How a Nanobody's Side Chains Meet a Rhodanese Domain

The target is a rhodanese domain-containing protein from Hyphomonadaceae, and the binder is a nanobody, a single antibody domain that reaches out with three loops, CDR1, CDR2 and CDR3. The site poses a mixed chemical problem. Greasy side chains lie beside glycines that offer little but backbone, and charged residues ring the edge. A good binder must cover the grease, satisfy the exposed backbone and answer the charges, all in one pose. Every verdict on binding here is a prediction read from a modelled interface; structures and outcomes alike are computed, not measured.

Target sequence: MGLFDKLFGGSSRPAIPQIDPADANDRVRKKQLILVDVRTESEWESGIPKGAHTVTLGDPRMVDTIYGFMKEDASAPVAVICRSGMRSGRAAKLLAGAGFTDVSNVRGGMMAWTAANLPVKQYRK

Starting nanobody sequence: QVQLVESGGALVQPGGSLRLSCAASGFLLSNYLTRWYRQAPGKEREWVAGMMAVGGRTSYEDSVKGRFTISRDDARNTVYLQMNSLKPEDTAVYYCNVQKLEDYWGQGTQVTVSS

This is the structural model for those sequences.
């Protein structure tokens, strides 16, 4: 029984795998993972993960925007990150429910990312 | 404020066809899983059809496969259920459902298949 069968007819929400920040960074660097920072724009001003895309969790076009980042390939691996993992967990559930098949949440968010000294870049509007 | 408004339910003879509509406001359907459910008198609400927001995937309950088609018009922010070869067993109130973090439901539209 596939993931989609449970989503279509079931009342339960999908479980979202966690990915460690170092692992996510390695896969982004190797172009094997799309990383999306779902924090607010004011939070992005202090830096975003190197190689990440940005779209805030509350954006009514979040799903469409992320689909575009993935070149309209719903099967491509995507991970979401927020400050602590809470907002990105919610974003990941929305993405999985929308039909993305390989969605992960970055464990510990930007707090864990920066504690691990992983690369960040300047957010440019 | 999310609203879902179903329409198109009617009385039809066996073998007939209907198209149900569900117009959404307050959000974009293109971002969410959309589903149709139905509930016959005295029975539990049952899933009928669903359409993922992305990837083009749809799925149907076995008894309606080949007869019902779910589709979406993003410009009108509306999801449809085309129902062909209707049978008396299809008699029910049909509900539109959208899965965000919570489930949202319309008011329902009555479909009656009777001679």
């Amino acid at each position: 029984m596939g993931l989609f069968d449970k989503l279509f007819g079931g009342s339960s929400r999908p479980a979202i795998p966690q990915i460690d920040p170092a692992d996510a960074n390695d896969r982004v660097r190797k172009k094997q993972l799309i990383l999306v920072d779902v924090r607010t724009e004011s939070e992005w001003e202090s830096g975003i993960p190197k190689g990440a895309h940005t779209v805030t969790l509350g954006d009514p076009r979040m799903v469409d925007t992320i689909y575009g980042f993935m070149k309209e390939d719903a099967s491509a691996p995507v991970a979401v990150i927020c400050r602590s993992g809470m907002r990105s967990g919610r974003a990941a559930k929305l993405l999985a429910g929308a039909g993305f098949t390989d969605v992960s949440n970055v464990r510990g968010g930007m707090m864990a990312w920066t504690a691990a000294n992983l690369p960040v870049k300047q957010y440019r509007k | 404020q999310v609203q879902l408004v179903e329409s198109g339910g009617a009385l039809v003879q066996p073998g007939g066809s209907l198209r149900l509509s569900c117009a959404a406001s307050g959000f974009l359907l293109s971002n969410y899983l959309t589903r149709w459910y139905r509930q016959a008198p005295g029975k539990e609400r049952e899933w009928v059809a669903g359409m993922m927001a992305v990837g083009g995937r749809t799925s149907y309950e076995d008894s309606v496969k080949g007869r019902f088609t779910i589709s979406r018009d993003d410009a009108r922010n509306t999801v449809y259920l085309q129902m062909n070869s209707l049978k008396p067993e299809d008699t029910a109130v049909y509900y539109c459902n959208v899965q965000k973090l919570e489930d949202y439901w319309g008011q329902g539209t009555q479909v009656t298949v009777s001679s």

Residues are numbered sequentially along each chain as shown. On the target, Phe4, Leu7 and Phe8 form a greasy helical patch, with Gly97, Ala98 and Gly99 close by. Asp64 and Arg61 lie toward one side, Arg13 toward another. In the starting model, the binder's CDR2 covers the patch through Met52, Ala53 and Val54. From CDR1, Leu33 rests on Leu7 and Phe8, while Asn31 hydrogen-bonds around Val63 and Asp64. The side chains of Arg35 and Trp47 hydrogen-bond to target backbone near Phe8. In CDR3, Lys100 and Leu101 use their own backbones to hold Arg13. This design is the first current lead.

The first round combines three mutations: M52F in CDR2, and Q99F and K100A in CDR3. Together they are predicted to enhance affinity for the target. Met52 already covers Phe4, Leu7, Phe8, Ala98 and Gly99; Phe52 keeps these and adds Gly97. Gln99 makes almost no contact, whereas Phe99 lies against Leu7, Ser11 and Arg13. Residue 100 keeps its backbone hydrogen bond to Arg13, and the binder's Asp103 gains a salt bridge there. Some CDR1 hydrogen bonds near Asp64 disappear. Removing a lysine beside Arg13 may ease charge repulsion, but the three contributions cannot be separated. The triple mutant becomes the current lead.

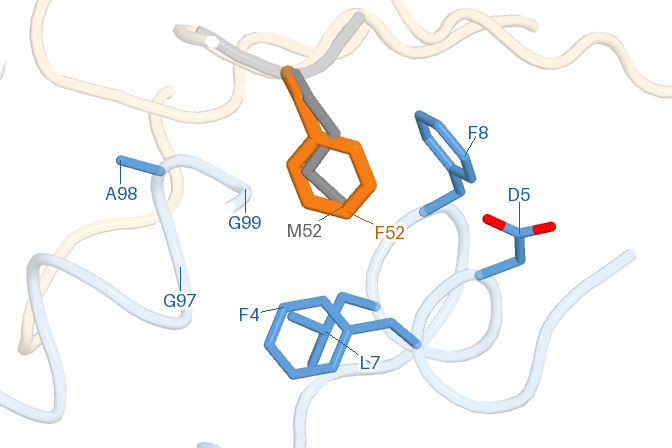
Close-up of M52F, with the old side chain in gray, the new one in orange and target residues, including Phe4, Leu7, Phe8 and Gly97, in blue. The close-ups each come from a single predicted structure, whose polar contacts are dashed; the description keeps to bonds found in a majority of the models.

The next round makes F52W, swapping one CDR2 aromatic for a larger one. With F52W, the binder likely ranks far below the current lead. Trp52 still touches Phe4, Phe8 and the Gly97 to Gly99 stretch, but it loses Leu7, and Leu101 loses its backbone hydrogen bond to Arg13. The extra bulk probably fits this spot less well. The lead stays as it was.

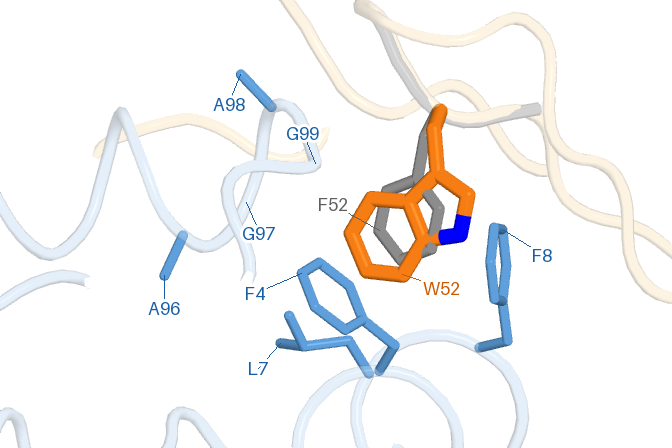
Close-up of F52W near the target's Phe4, Leu7, Phe8, Gly97 and Gly99.

Now CDR3 changes through F99L, which trades a ring for a smaller, branched side chain. Compared with the current lead, F99L is predicted to produce looser binding. Phe99 spans Leu7, Ser11 and Arg13, while Leu99 keeps only Arg13. The salt bridge between the binder's Asp103 and Arg13 also goes. A plausible reason is that leucine lacks the broad aromatic face that covers this patch. The lead is unchanged.

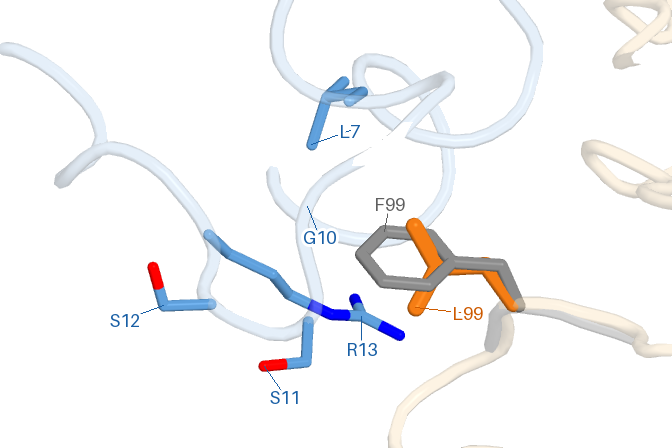
Close-up of F99L near the target's Leu7, Ser11 and Arg13.

The following round makes L28F, at the CDR1 edge of the interface. The target is expected to associate more readily with the L28F variant than with the current lead. Leu28 rests on Pro60 alone; Phe28 covers both Pro60 and Arg61. Nearby, Ser30 regains a hydrogen bond to Asp64, and Asn31 gains contact with Arg61 and a side-chain hydrogen bond to the backbone of Val63. An aromatic ring likely suits this pair because it can stack against both proline and arginine. L28F is carried forward in the new lead.

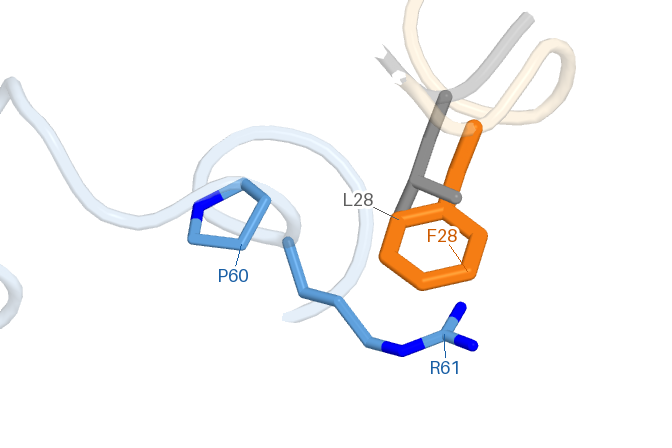
Close-up of L28F beside the target's Pro60 and Arg61.

Three mutations come together next: S30D in CDR1, with G50D and F52L in CDR2. The complex they form is likely much looser than with the current lead. Ser30 gives up its hydrogen bond to Asp64, and Asp30 makes only slight contact with Arg61. Gly50, which had merely grazed Phe8, becomes an aspartate that meets Gly2 and Leu3 and hydrogen-bonds to the backbone of Leu3. Leu52 keeps Ala98 and Gly99 but loses Phe4, Leu7 and Phe8. The whole pose shifts, and Leu33 leaves Leu7 and Phe8. Putting a negative charge near Asp64 may hurt, though no single mutation can be blamed. The lead stands.

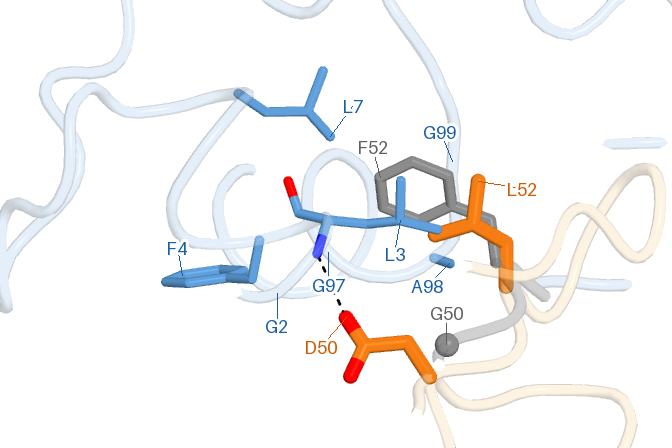
Close-up of F52L and G50D near the target's Gly2, Leu3, Phe4, Leu7 and Gly99.

The next round makes G55Y, placing a large side chain on a CDR2 glycine. The G55Y substitution is predicted to reduce affinity for the target severely. Gly55 only skims Tyr67 and Ala74, and Tyr55 settles against Ala74. Meanwhile Ser30 and Asn31 both lose hydrogen bonds to Asp64, and Arg35 loses one to the backbone of Phe8. The likely problem is size: one new contact comes at the cost of several polar ones elsewhere. The lead does not change.

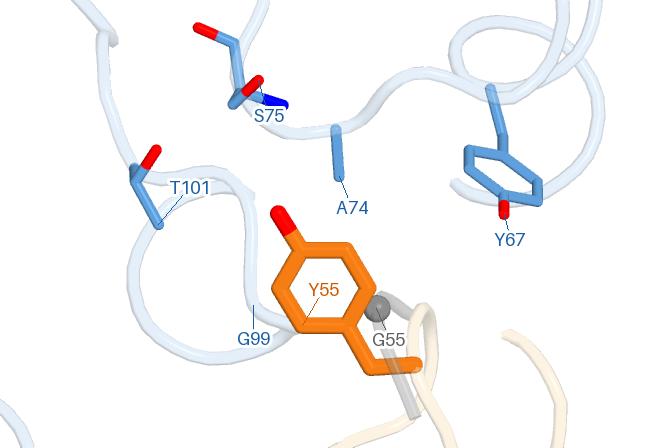
Close-up of G55Y near the target's Tyr67, Ala74 and Gly99.

Position 50 in CDR2 returns with G50E on its own. With G50E, the binder likely ranks far below the current lead. Glu50 touches Gly2 and Leu3, and its side chain hydrogen-bonds to the backbone of Leu3 and Phe4. Arg35 even gains a salt bridge with Asp5. Yet the pose shifts, Leu33 swaps Leu7 and Phe8 for Phe4, and Arg35 loses its hydrogen bond to the backbone of Leu7. A bulky charged group probably cannot sit here without disturbing the original fit, and the new polar contacts do not appear to repay that. The lead remains.

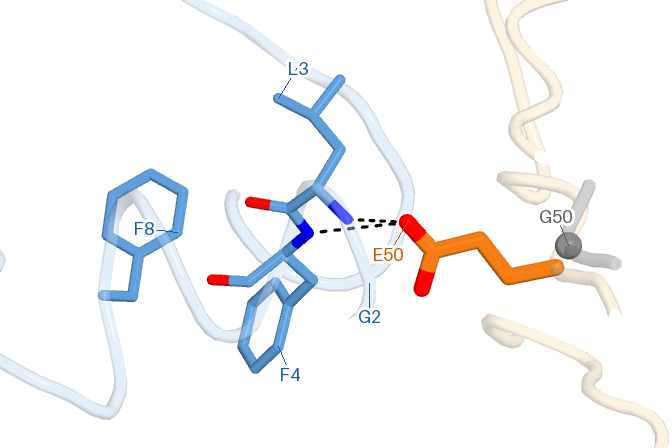
Close-up of G50E near the target's Gly2, Leu3, Phe4 and Phe8.

Another round joins R57Q and S59A in CDR2 with L101I in CDR3. Compared with the current lead, the trio is predicted to produce far looser binding. Gln57 now rests on Phe4, which Arg57 had only brushed, and Ala59 adds Phe4 to the Phe8 contact that Ser59 already made. Ile101 stays against Arg90 and Leu94 but loses the backbone hydrogen bond to Arg13. Arg35 also loses its bond to the backbone of Phe8. Isoleucine's branching close to the backbone may disfavor the earlier loop shape, but the combination leaves the cause open. The lead is kept.

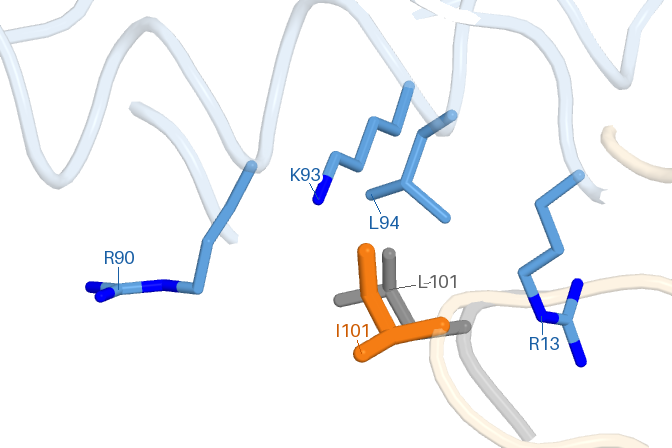
Close-up of L101I near the target's Arg13, Arg90 and Leu94.

The next three mutations touch all three loops: F28T in CDR1, V54I in CDR2 and F99G in CDR3. The target is expected to associate far less readily with this variant than with the current lead. In the lead, Phe28 covers Pro60 and Arg61, Val54 nestles among Tyr67, Ala74, Gly99 and Phe100 while pairing backbone to backbone with Ala98, and Phe99 covers Leu7, Ser11 and Arg13. The variant has no reliable modelled placement, so its new contacts are unknown. Losing two aromatic rings at once may matter, but the mutations cannot be told apart. The lead holds.

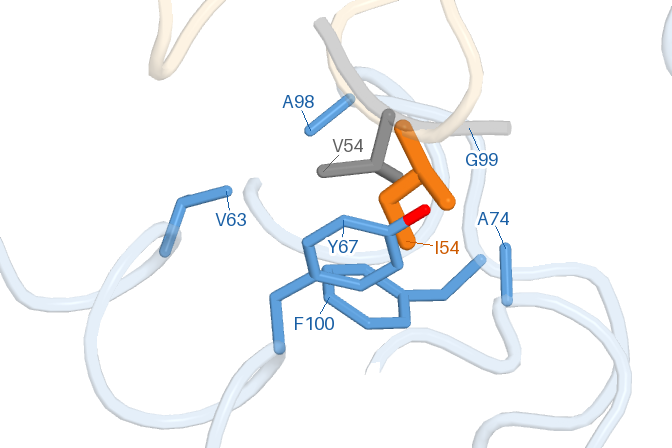
Close-up of V54I, laid onto the earlier design's pose, near the target's Tyr67, Ala98, Gly99 and Phe100.

A further round combines G50F and F52L in CDR2 with F99Y in CDR3. The resulting complex is likely much looser than with the current lead. Phe50 does gain contact with Phe4, Asp5 and Phe8, but Leu52 keeps only Phe8 and Gly99. Tyr99 hydrogen-bonds to Arg13 and touches Gly97, while losing Leu7 and Ser11. Arg35 drops its contact with Phe8 and ends up near Arg13, where two positive charges would be expected to repel. Which mutation matters most is unresolved. The lead stays.

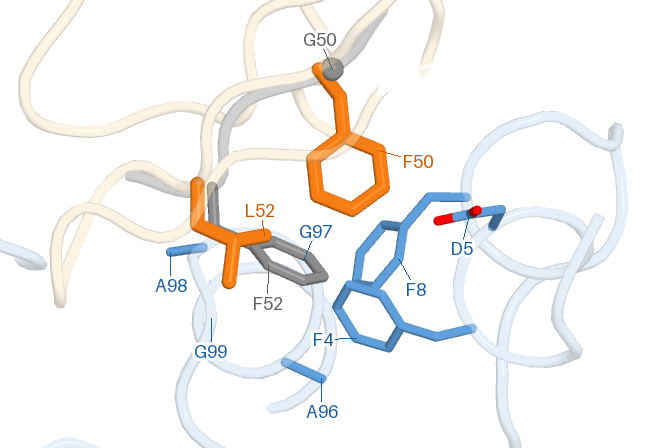
Close-up of F52L and G50F near the target's Phe4, Asp5, Phe8 and Gly99.

L33K comes next, replacing a greasy CDR1 side chain with a charged one. The L33K substitution is predicted to reduce affinity for the target. Leu33 rests on Leu7 and Phe8; Lys33 gives up both and instead hydrogen-bonds to the backbone of Leu7. Arg35 and Trp47 each lose a side-chain hydrogen bond to the target backbone, and Phe52 loses Phe4. A positive charge is probably a poor replacement for grease against grease. The lead is unaltered.

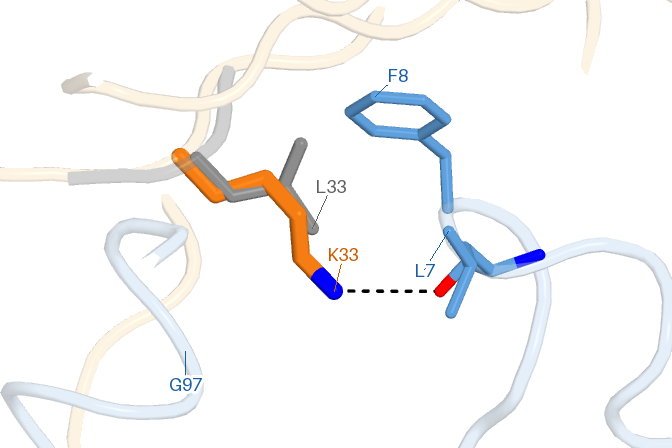
Close-up of L33K near the target's Leu7, Phe8 and Gly97.

The following round pairs F28T and N31Y in CDR1 with F99A in CDR3. With these three, the binder likely ranks far below the current lead. Phe28 and Phe99 supply the aromatic contacts already described, and Asn31 hydrogen-bonds to Asp64 and to the backbone of Val63 and Asp64. No dependable pose emerges for the variant, so the contacts cannot explain the drop. Trading asparagine's amide for a bulky ring may sacrifice some of those bonds, but that is one possibility among three. The lead persists.

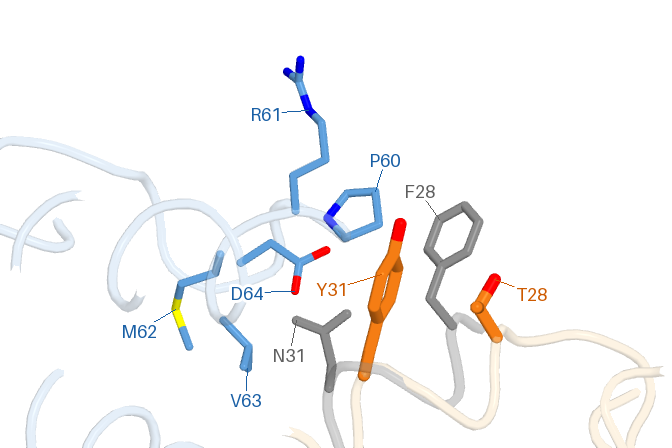
Close-up of N31Y and F28T near the target's Pro60, Arg61, Val63 and Asp64.

Next come L33I in CDR1 and F99L and E102R in CDR3. Compared with the current lead, this combination is predicted to produce far looser binding. Leu33 covers Leu7 and Phe8, Phe99 reaches Leu7, Ser11 and Arg13, and Glu102 sits just within reach of Arg13. The model gives no trustworthy placement afterward. Arginine at 102 could repel the target's Arg13, yet F99L alone already looks unfavorable, and the shares cannot be divided. The lead is retained.

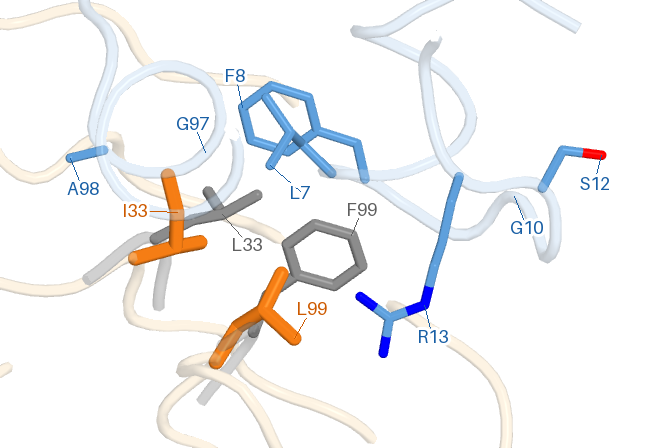
Close-up of L33I and F99L near the target's Leu7, Phe8, Arg13 and Gly97.

D103E then lengthens an acidic CDR3 side chain by one carbon while keeping its charge. The target is expected to associate less readily with the D103E variant than with the current lead. Asp103 forms a salt bridge with Arg13; Glu103 loses it and comes only marginally near Ser11. The charge is the same, so the added length is the likely culprit. The lead stays put.

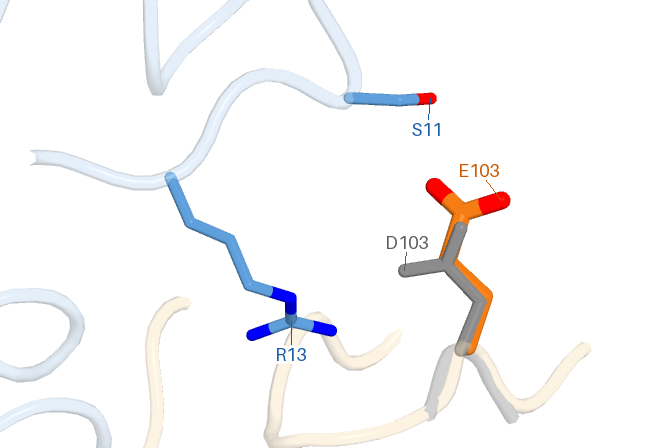
Close-up of D103E near the target's Ser11 and Arg13.

The next round makes F52H, putting a smaller, more polar ring in CDR2. The complex formed with F52H is likely much looser than with the current lead. His52 keeps Phe8, Ala98 and Gly99 and gains a side-chain hydrogen bond to the backbone of Gly97, but it loses Phe4 and Leu7. Histidine's polarity probably suits this greasy patch poorly, and one hydrogen bond does not seem to compensate. The lead remains in place.

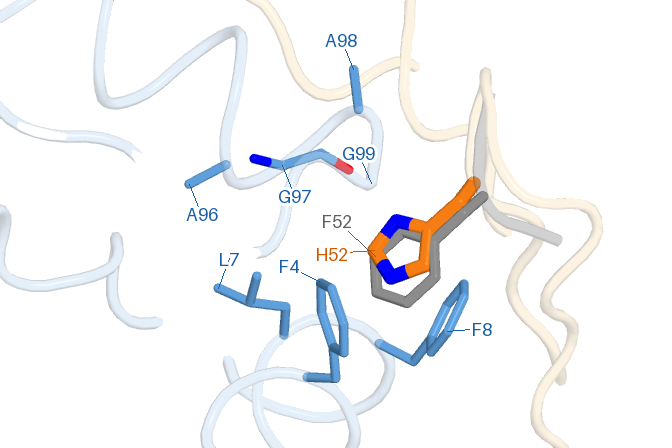
Close-up of F52H near the target's Phe4, Leu7, Phe8 and Gly97.

N31Q comes next, lengthening a CDR1 amide by one carbon. The N31Q substitution is predicted to enhance affinity for the target. Gln31 keeps its contacts with Arg61 and Val63 and its hydrogen bonds to Asp64 and to the backbone of Val63 and Asp64, and it now also rests against Asp64. There are costs: Ser30 loses its hydrogen bond to Asp64, Val54 loses Ala74, and Phe99 exchanges Ser11 for Gly97. The extra carbon probably adds contact while preserving the useful amide. N31Q joins the current lead.

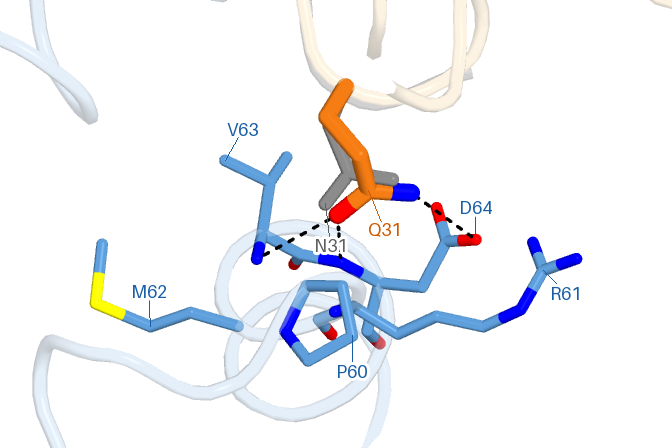
Close-up of N31Q near the target's Arg61, Val63 and Asp64.

Position 103 in CDR3 is revisited with D103W. With D103W, the binder likely ranks far below the current lead. Asp103 holds Arg13 through a salt bridge, which tryptophan, having no negative charge, cannot form. The variant's pose is too uncertain to show what replaces it. The lead carries on.

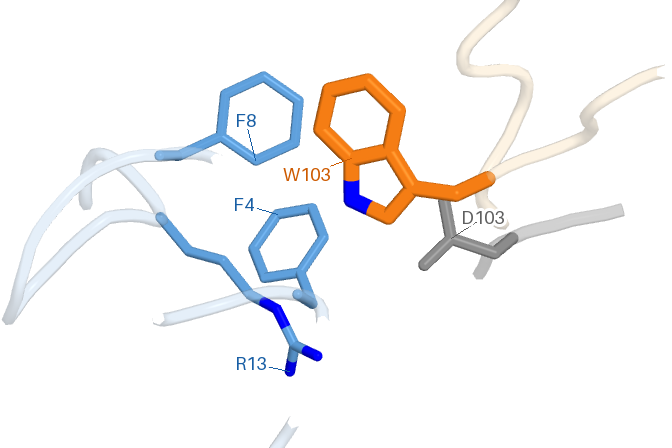
Close-up of D103W near the target's Phe4, Phe8 and Arg13.

The same position then takes D103Q. Compared with the current lead, D103Q is predicted to produce far looser binding. Glutamine is polar but neutral, so it too cannot make the salt bridge with Arg13, and that loss is a reasonable explanation. Again, the model yields no pose firm enough to confirm it. The lead is the same.

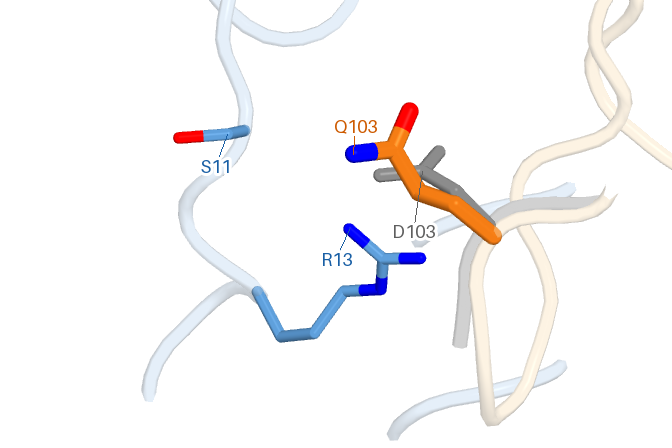
Close-up of D103Q, laid onto the earlier design's pose, near the target's Ser11 and Arg13.

A53I enlarges a small CDR2 side chain. The target is expected to associate far less readily with the A53I variant than with the current lead. Ala53 lies against Ala98 and pairs with it backbone to backbone. Isoleucine's bulk may crowd that close approach, although without a dependable pose this remains a guess. The lead keeps its place.

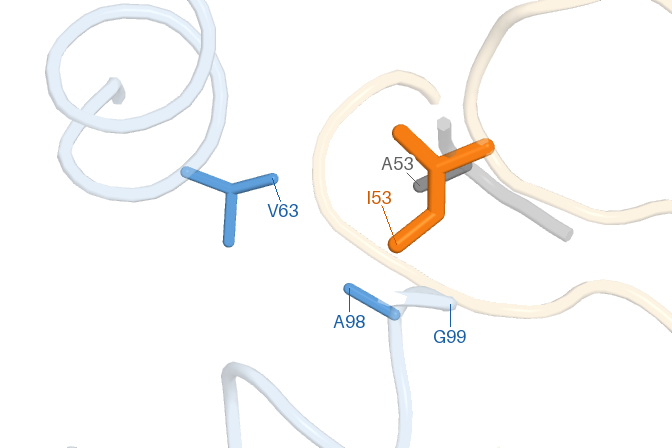
Close-up of A53I, laid onto the earlier design's pose, near the target's Val63, Ala98 and Gly99.

The overall best is therefore the design from the N31Q round, which carries L28F, N31Q, M52F, Q99F and K100A. It is predicted to bind far better than the starting nanobody. In its model, Arg57 also forms a salt bridge with Asp5 and hydrogen-bonds to the backbone of Gly99.

Final nanobody sequence: QVQLVESGGALVQPGGSLRLSCAASGFFLSQYLTRWYRQAPGKEREWVAGMFAVGGRTSYEDSVKGRFTISRDDARNTVYLQMNSLKPEDTAVYYCNVFALEDYWGQGTQVTVSS

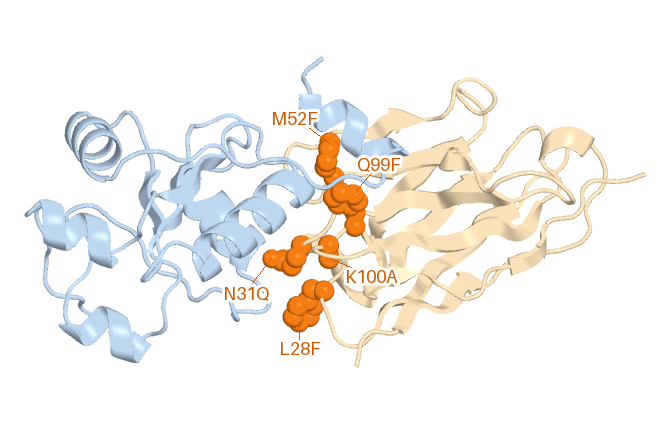
The whole final complex, with the target in pale blue, the binder in pale orange and the side chains that differ from the start as orange spheres.

What does this target want from a binder? Over the greasy patch, the predictions favor phenylalanine at 52: tryptophan and histidine each look far worse alone, and leucine appears only in unfavorable combinations. Leucine at 33 is favored over lysine, while isoleucine there remains unresolved. At 99, phenylalanine is favored over leucine; tyrosine, glycine and alanine were modelled only alongside other changes.

Toward Pro60 and Asp64, the predictions favor an aromatic ring at 28 and a glutamine at 31, long enough to add contact and still able to hydrogen-bond. Near Arg13, they favor aspartate at 103, where both the negative charge and its short reach seem to count. Alanine at 100 belongs to a favorable trio, but its own share is unknown.

Where CDR2 runs close to the target, small residues are favored: alanine at 53 over isoleucine, and glycine at 50 and 55 over the larger side chains modelled there. Arg35 and Trp47 hold target backbone throughout the final model, though neither was varied. The things to avoid are bulk in these tight places, charge against the greasy patch, and new polar contacts bought by giving up the original fit.